Q: What chemical problem does this site on a bacterial DnaD domain protein pose?

A: A binder has to cover aromatic and aliphatic side chains while accommodating the acidic groups beside them, which are costly to bury without a partner. Every structure here, and every gain, loss or neutral effect, is a computational estimate rather than a measurement.

Q: The target is MFSHQSLEPADPYAKPAYSLDELKSFQQQENTAQLIFIAEQYLGRTLSPADMKSILFFTDKLHFSDDLIDYLLQYCVERGKKDFRYIEKVAIAWAEAGITTPAQAEGHVSRYDKNVYSIMNALGKTNTPARNELTYIRRWTEEFCFELDVILEACGRTVLATDRHRFAYADSILAAWYKAGVRHVADIARLDSSYQKERASRPARSGSTAEYNSFMHSSYDFDALEEALLKQ

The starting minibinder is MLAELRALAREPPPSQRRLFRAGIFILSRIRRAAERGEDDDPFGANSPFHRELLRRLRRQLPRYRPRVRQGVRIVIREIERLARRR

In silico complex, binder last:
Amino acid sequence: MFSHQSLEPADPYAKPAYSLDELKSFQQQENTAQLIFIAEQYLGRTLSPADMKSILFFTDKLHFSDDLIDYLLQYCVERGKKDFRYIEKVAIAWAEAGITTPAQAEGHVSRYDKNVYSIMNALGKTNTPARNELTYIRRWTEEFCFELDVILEACGRTVLATDRHRFAYADSILAAWYKAGVRHVADIARLDSSYQKERASRPARSGSTAEYNSFMHSSYDFDALEEALLKQ
Amino acid sequence: MLAELRALAREPPPSQRRLFRAGIFILSRIRRAAERGEDDDPFGANSPFHRELLRRLRRQLPRYRPRVRQGVRIVIREIERLARRR
């Protein structure tokens, strides 16, 4: 076990600049030889010194077990990602999430996969998501950090409003909710009450579900987007 | 089959299970490629990396309990079978 005298790390997940001697010492360990061999099997190539430094980083700095590194490599390869720059980003994200075992990693990624299929189904699709669809879903789950119940509410409203461009429509709703500080489904109810209160204070007009959805839609600034497209 | 093999791969001690798990992963990829008709994959069953994996799996066979050993033999046989179907 490495003992450190450091008082306060600036970035606990920063990759050290490993020396050639440190890499050679790592490679001479018996468990390391097997881990490198397995990585080469998964990637279908020999590992460069830079690749091996990435694995050293996972072991030395991130404190990943060989089993967790094995699962990490399988996870990335299954998604067509064989570049260690990407694999390092996933590893850092798992370390930040407190993942220390393959079971924790599996639970973490399994929830993500279930969410993807739930979202696809809610938008009326049963096929494998396209790359652009996954970009929207990542934005909702990782950038906006919404729980599934909030995302599914936006999807439900989207399906009622349109059968075209559903991902962009749902994104506009979720972007507006993000800007409004929505974190839970109950916050949506409060936002809906504000709309109803504002509508009640105006002269009577056609007050349909389409107007409510248009209110939520325009919070995403669709007018600005439409104006920008017209200038092209 | 793959789910049963993965369950078997949990039975050995940690030091003995990684190579078996790697074999199962490689088999799953070869089978998926075959199902899609992607037989010209550089990771195909005839890859030199897979031949060394099979050799190492065979070397470890005596270390496994009988049920696990049968699972490892299935992985080896299936990878080799898919290599013959070009």

How do they meet?

A: The binder's second helix lies across the target's Ile38, Tyr42 and Val77, with arginines reaching Asp66, Asp67, Asp70 and Glu78. Its third helix covers the target's Phe37 and the loop from Gly44 to Thr46.

Q: Taking the start as the best design so far, what does R21F/F25Q/F49Q do?

A: It ranks far lower, with no reliable pose. The binder's Arg21 pairs with the target's Asp67 and Asp70, Phe25 rests against Tyr42, Gln74, Val77 and Glu78, and Phe49 covers the target loop. A charge and both rings go together, so their costs cannot be separated.

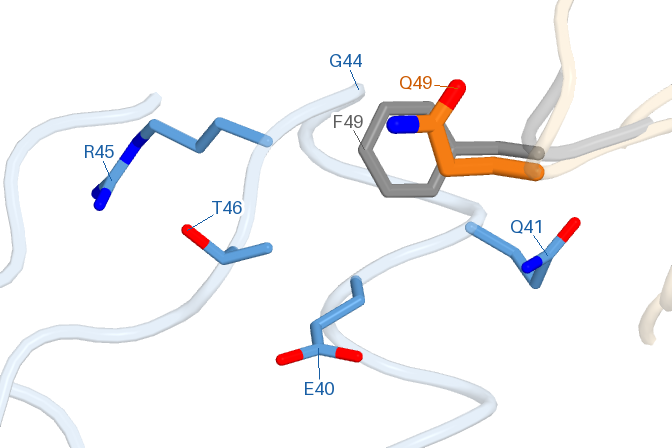
F49Q, laid onto the earlier pose near the target's Gln41 and Gly44, with the old side chain gray, the new one orange and target residues blue. Only one of the repeated predictions is pictured each time, with dashes for its possible hydrogen bonds; the discussion ignores those that don't recur across predictions.

Q: And F25L/L53A?

A: Predicted affinity is much lower, and no pose is dependable. Both side chains stay nonpolar but shrink, plausibly leaving gaps at the target's Tyr42 and Val77 for position 25, and at its Phe37 for position 53.

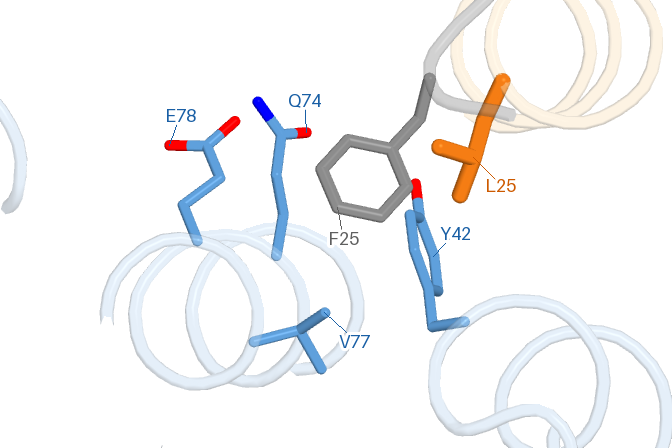
F25L beside the target's Tyr42, Gln74, Val77 and Glu78.

Q: What about R21N/L53K?

A: The design is much less likely to bind, by the model. Asn21 loses the salt bridges to the target's Asp67 and Asp70 and only grazes Tyr42. Lys53 still lies against the target's Phe37 and adds a salt bridge to Glu40, which apparently does not compensate.

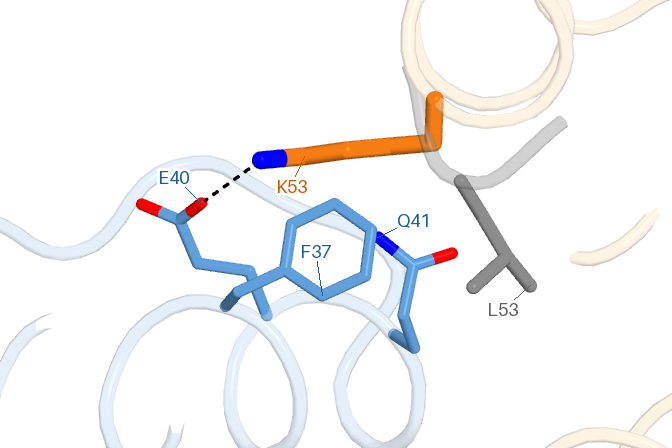
L53K near the target's Phe37, Glu40 and Gln41, with the old binder laid onto the new pose.

Q: How does P14Y/R21L/E52V fare?

A: It is predicted to be strongly deleterious, and its placement is uncertain. The binder's Pro14 only brushes the target's Asp67, and Glu52 touches Phe37. Leucine at 21 cannot pair with aspartates, a plausible cost, though the other changes may contribute.

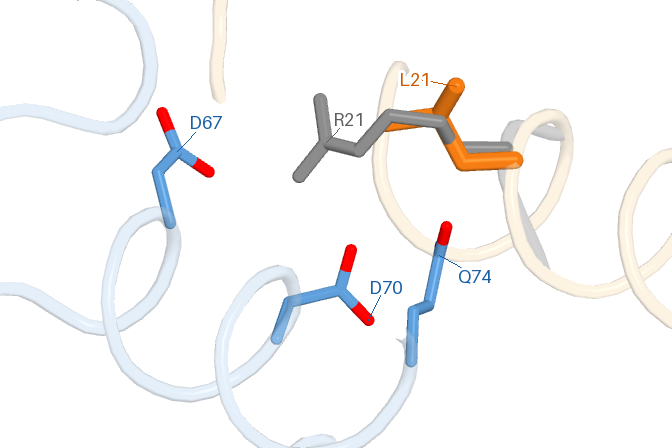
R21L, laid onto the earlier pose, by the target's Asp67, Asp70 and Gln74.

Q: What happens with F25E/A45P/L82R?

A: This design ranks far lower, without a credible pose. Glutamate at 25 would put a negative charge against the target's Val77 and Glu78. The binder's Ala45, in a loop, and Leu82, in the fourth helix, have no steady target contact, but replacing them could affect its fold.

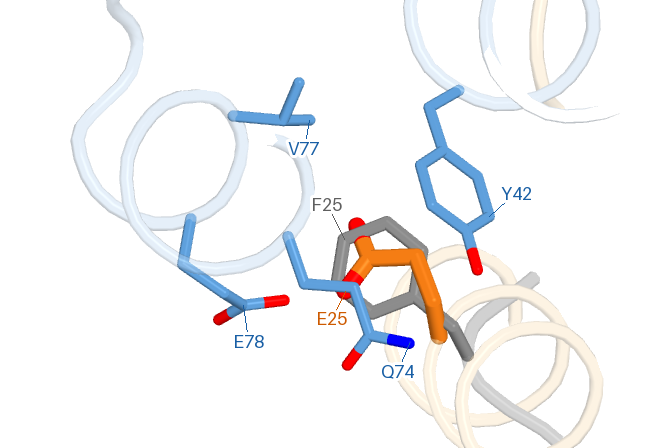
F25E, laid onto the earlier pose, among the target's Tyr42, Gln74, Val77 and Glu78.

Q: And R32E/F49R?

A: The pair is predicted to be neutral. Glu32 gives up the salt bridge to the target's Glu78. Arg49 keeps the backbone hydrogen bond to Gln41 and exchanges contact with Gly44 and Thr46 for a salt bridge to Glu40. The effects may cancel, or both may be small. The start remains the best design so far.

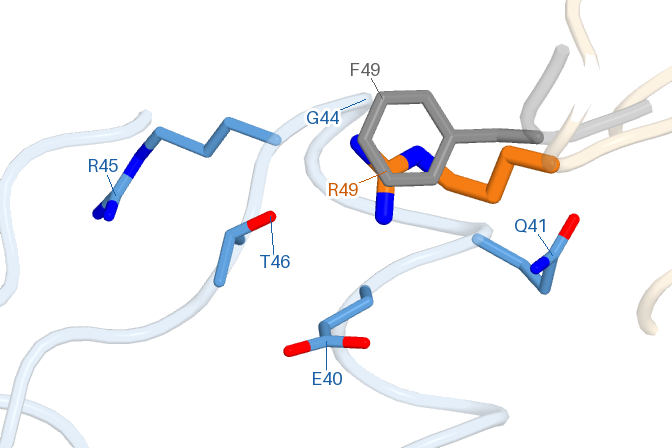
F49R beside the target's Glu40, Gln41 and Gly44 to Thr46.

Q: What does L19A/R29K/E52K do?

A: Predicted affinity is about the same, so it is not kept. Ala19 loses the target's Phe37, and Lys52 only skims it. Lys29 still touches Val77 but no longer pairs with Glu78 or sits close to the like-charged Lys82. These positions seem fairly tolerant.

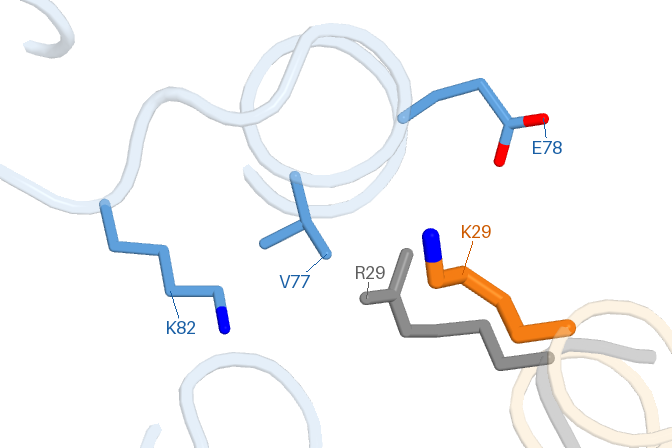
R29K near the target's Val77, Glu78 and Lys82.

Q: What about F25Y/F49L?

A: By the model, it is far less likely to bind, and no pose is convincing. Tyrosine adds a hydroxyl that may not fit near the target's Tyr42 and Val77, while leucine offers the target loop less surface than Phe49. Either could be responsible.

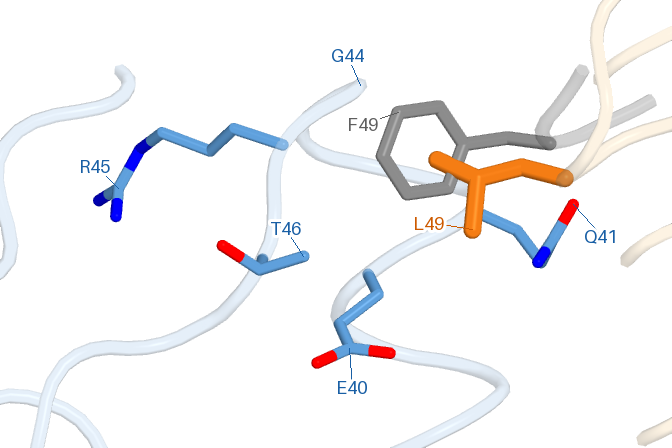
F49L against the target's Glu40, Gln41 and Gly44 to Thr46.

Q: And R18Y/R56N?

A: It ranks much lower, and the binder adopts a different pose. Arg18 pairs with the target's Asp66 and Asp67, whereas Tyr18 lies on Ala33 and Phe37. Position 56 moves from Phe37 to Gln41 and Gly44. Those salt bridges may help set the binder's orientation.

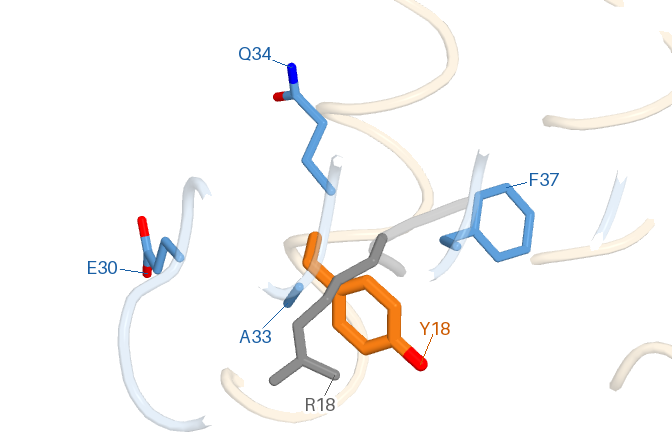
R18Y by the target's Ala33, Gln34 and Phe37, with the old binder laid onto the new pose.

Q: How does I26K/F49E/L53D do?

A: Predicted affinity is far lower, and the pose shifts. Ile26 lies against the target's Tyr42, but Lys26 merely brushes Gln41. Glu49 and Asp53 make no steady target contact. Charges replace nonpolar surface, and the target's Glu40 may repel the new acids.

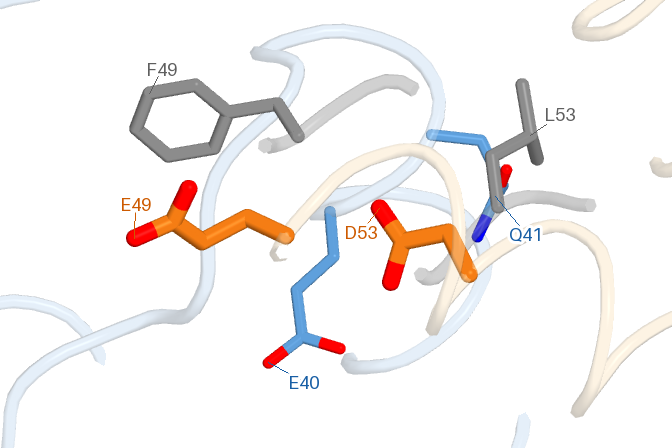
F49E and L53D near the target's Glu40 and Gln41, with the old binder laid onto the new pose.

Q: What of F25A/R29Y/R32F?

A: The combination is predicted to be highly deleterious, with no trustworthy pose. Alanine removes the ring at 25, and neither new aromatic can form the arginines' salt bridges to the target's Glu78. Rings further along the helix do not appear to make up the loss.

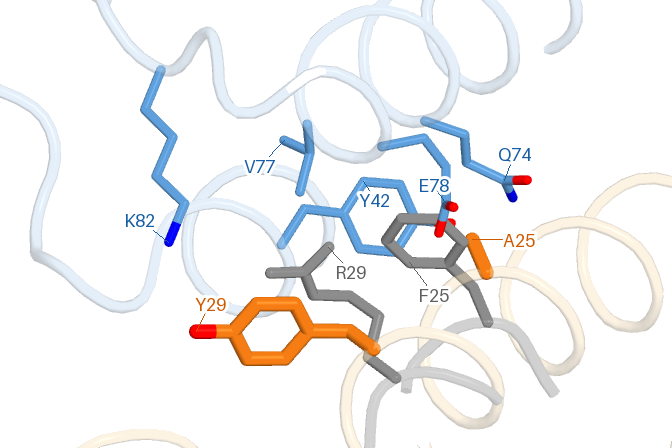
F25A and R29Y, laid onto the earlier pose, near the target's Tyr42, Val77, Glu78 and Lys82.

Q: And P42Q/G44S/F49R?

A: This design is more likely to bind, by the model. In the binder's loop, Pro42 has no steady target contact, whereas Gln42 touches the target's Gly44 and hydrogen-bonds to Lys82. Ser44, like the glycine before it, stays clear. Arg49 keeps the backbone bond to the target's Gln41 and adds a hydrogen bond to its Gly44 backbone. These polar contacts may explain the gain, though no change is isolated. All three carry forward in the new best design so far.

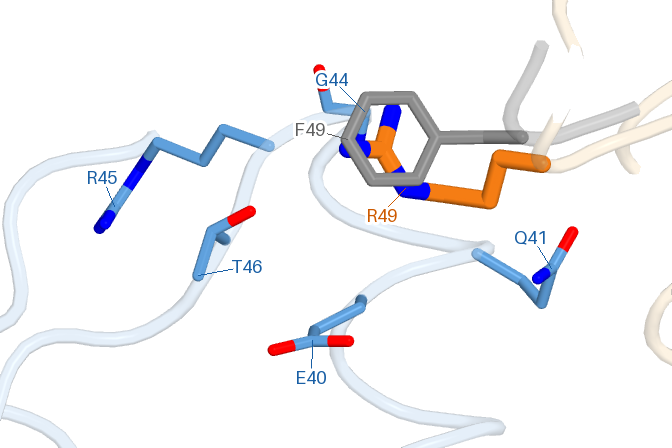
F49R alongside the target's Glu40, Gln41, Gly44 and Arg45.

Q: On that background, what does F25Q/R56L do?

A: It ranks far lower, and the model cannot place it reliably. Glutamine puts a polar amide where Phe25 meets the target's Tyr42 and Val77. Leucine may also cover the target's Phe37 less well than the longer Arg56.

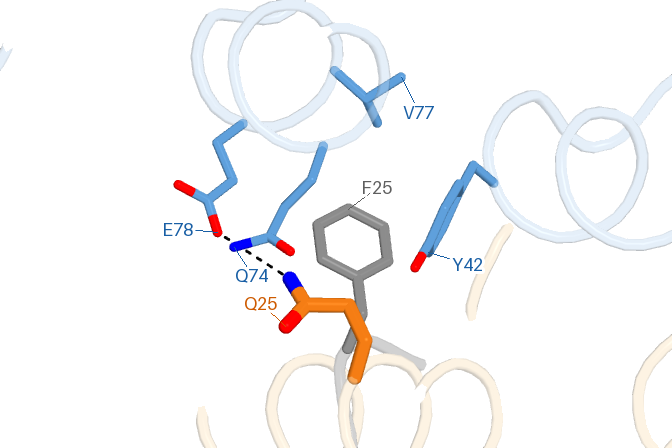
F25Q among the target's Tyr42, Gln74, Val77 and Glu78.

Q: And F25L/R49L?

A: Predicted affinity is much lower, with the pose unresolved. Leucine lacks the broad, flat face of Phe25, and at 49 its side chain cannot hydrogen-bond to the target's Gly44 backbone as arginine can.

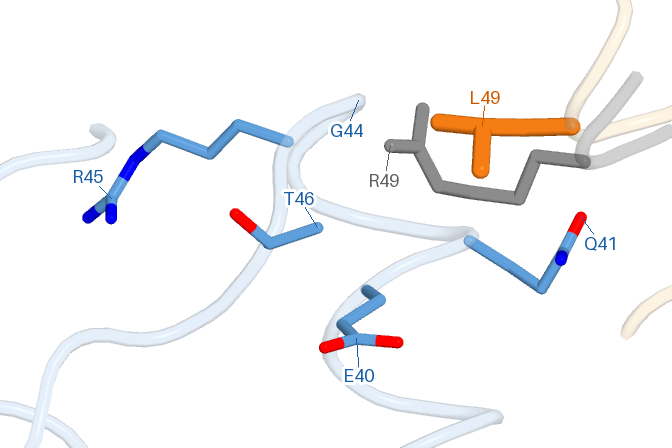
R49L near the target's Glu40, Gln41, Gly44 and Arg45.

Q: What about R18E/F25I/R56V?

A: These changes are predicted to be severely deleterious, leaving no dependable pose. Arg18 now pairs with the target's Asp66 and Asp70, which would probably repel glutamate. The smaller, branched residues at 25 and 56 may also cover the target's Tyr42 and Phe37 poorly.

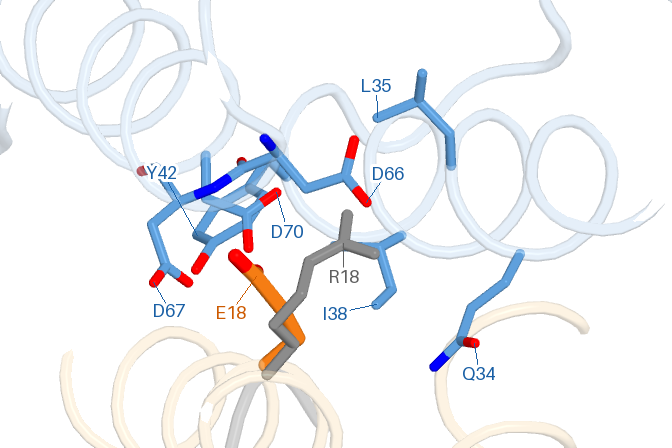
R18E, laid onto the earlier pose, near the target's Ile38, Asp66, Asp67 and Asp70.

Q: How does R29A/Q42M fare?

A: It is less likely to bind, by the model. Ala29 loses the salt bridge to the target's Glu78 and puts nothing in its place. Met42 still touches the target's Gly44 but loses the hydrogen bond to Lys82. Nearby, the binder's Arg32 releases Glu78 and its Phe43 leaves Tyr42 and Val77, suggesting that this whole edge loosens.

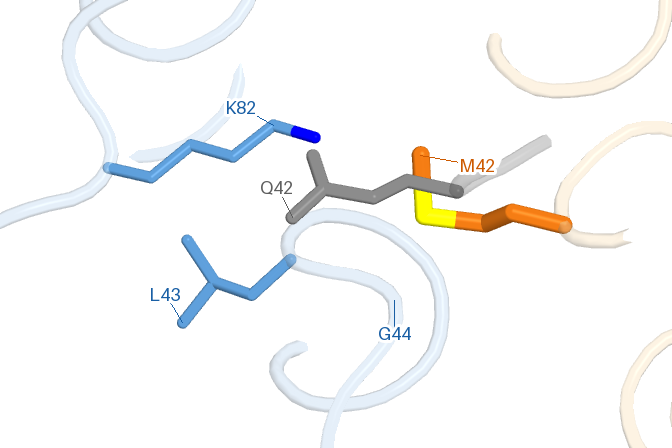
Q42M by the target's Leu43, Gly44 and Lys82.

Q: And R10E/R29M?

A: Predicted affinity is higher. Met29 gives up the salt bridge to the target's Glu78 but lies against Val77 and Glu78, with no positive charge near Lys82. The binder's Arg32 gains a hydrogen bond to the Glu78 backbone. A long, uncharged chain plausibly suits this spot, although position 10, in the first helix and clear of the target before and after, could contribute indirectly. Both changes join the best design so far.

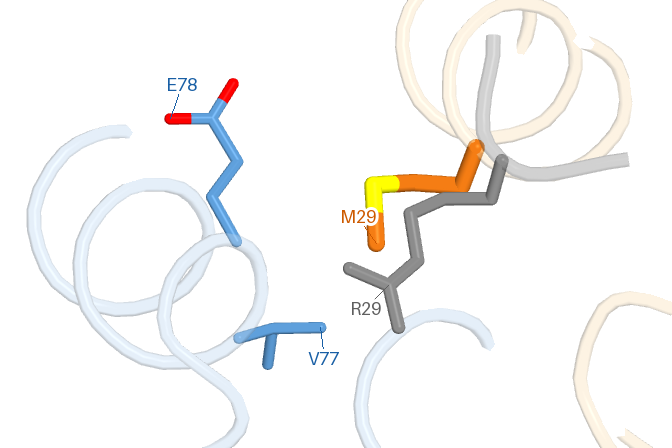
R29M against the target's Val77 and Glu78.

Q: What does S15P/D39Y/R85A do?

A: It ranks about the same and is not kept. Pro15 gains a backbone hydrogen bond to the target's Gln34, which Ser15 lacks, while the binder's Leu19 loses Phe37. Positions 39 and 85 stay clear of the target.

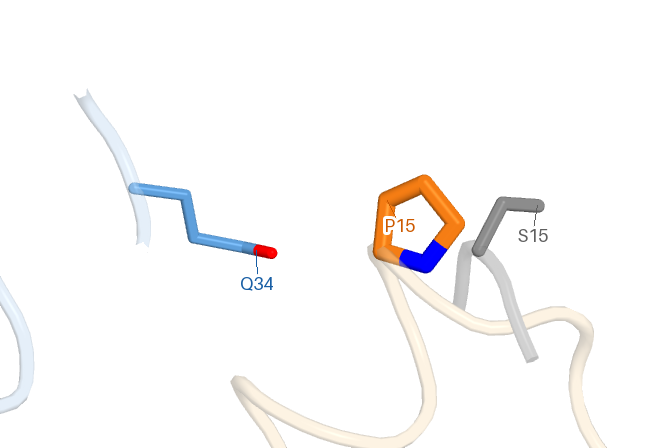
S15P next to the target's Gln34.

Q: Which design is best overall?

A: The one carrying R10E/R29M/P42Q/G44S/F49R, which ranks higher than the start and has a confidently predicted interface. Its sequence is MLAELRALAEEPPPSQRRLFRAGIFILSMIRRAAERGEDDDQFSANSPRHRELLRRLRRQLPRYRPRVRQGVRIVIREIERLARRR

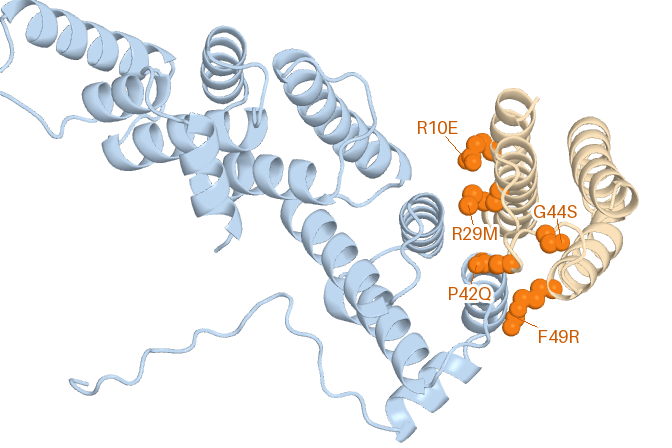
The final complex, with the target pale blue, the binder pale orange and side chains that differ from the start as orange spheres.

Q: What does this target want from a binder?

A: The predictions favor phenylalanine at 25, against the target's Tyr42, Gln74, Val77 and Glu78, and arginines at 18 and 21, facing the patch of Asp66, Asp67 and Asp70. Every design replacing one of these ranks far lower, even with tyrosine or leucine at 25, though always alongside other changes. They also favor keeping Ile26, and keeping Leu53 and Arg56 over the target's Phe37.

At the edges, the favored combination is a long, uncharged methionine at 29 by the target's Val77, a hydrogen-bonding glutamine at 42 by Lys82, and arginine at 49 along the target loop, where phenylalanine also serves. Positions 19, 32 and 52 look more forgiving. The predictions argue against shrinking the central nonpolar side chains, replacing them with charges, or pointing acids at the target's carboxylates.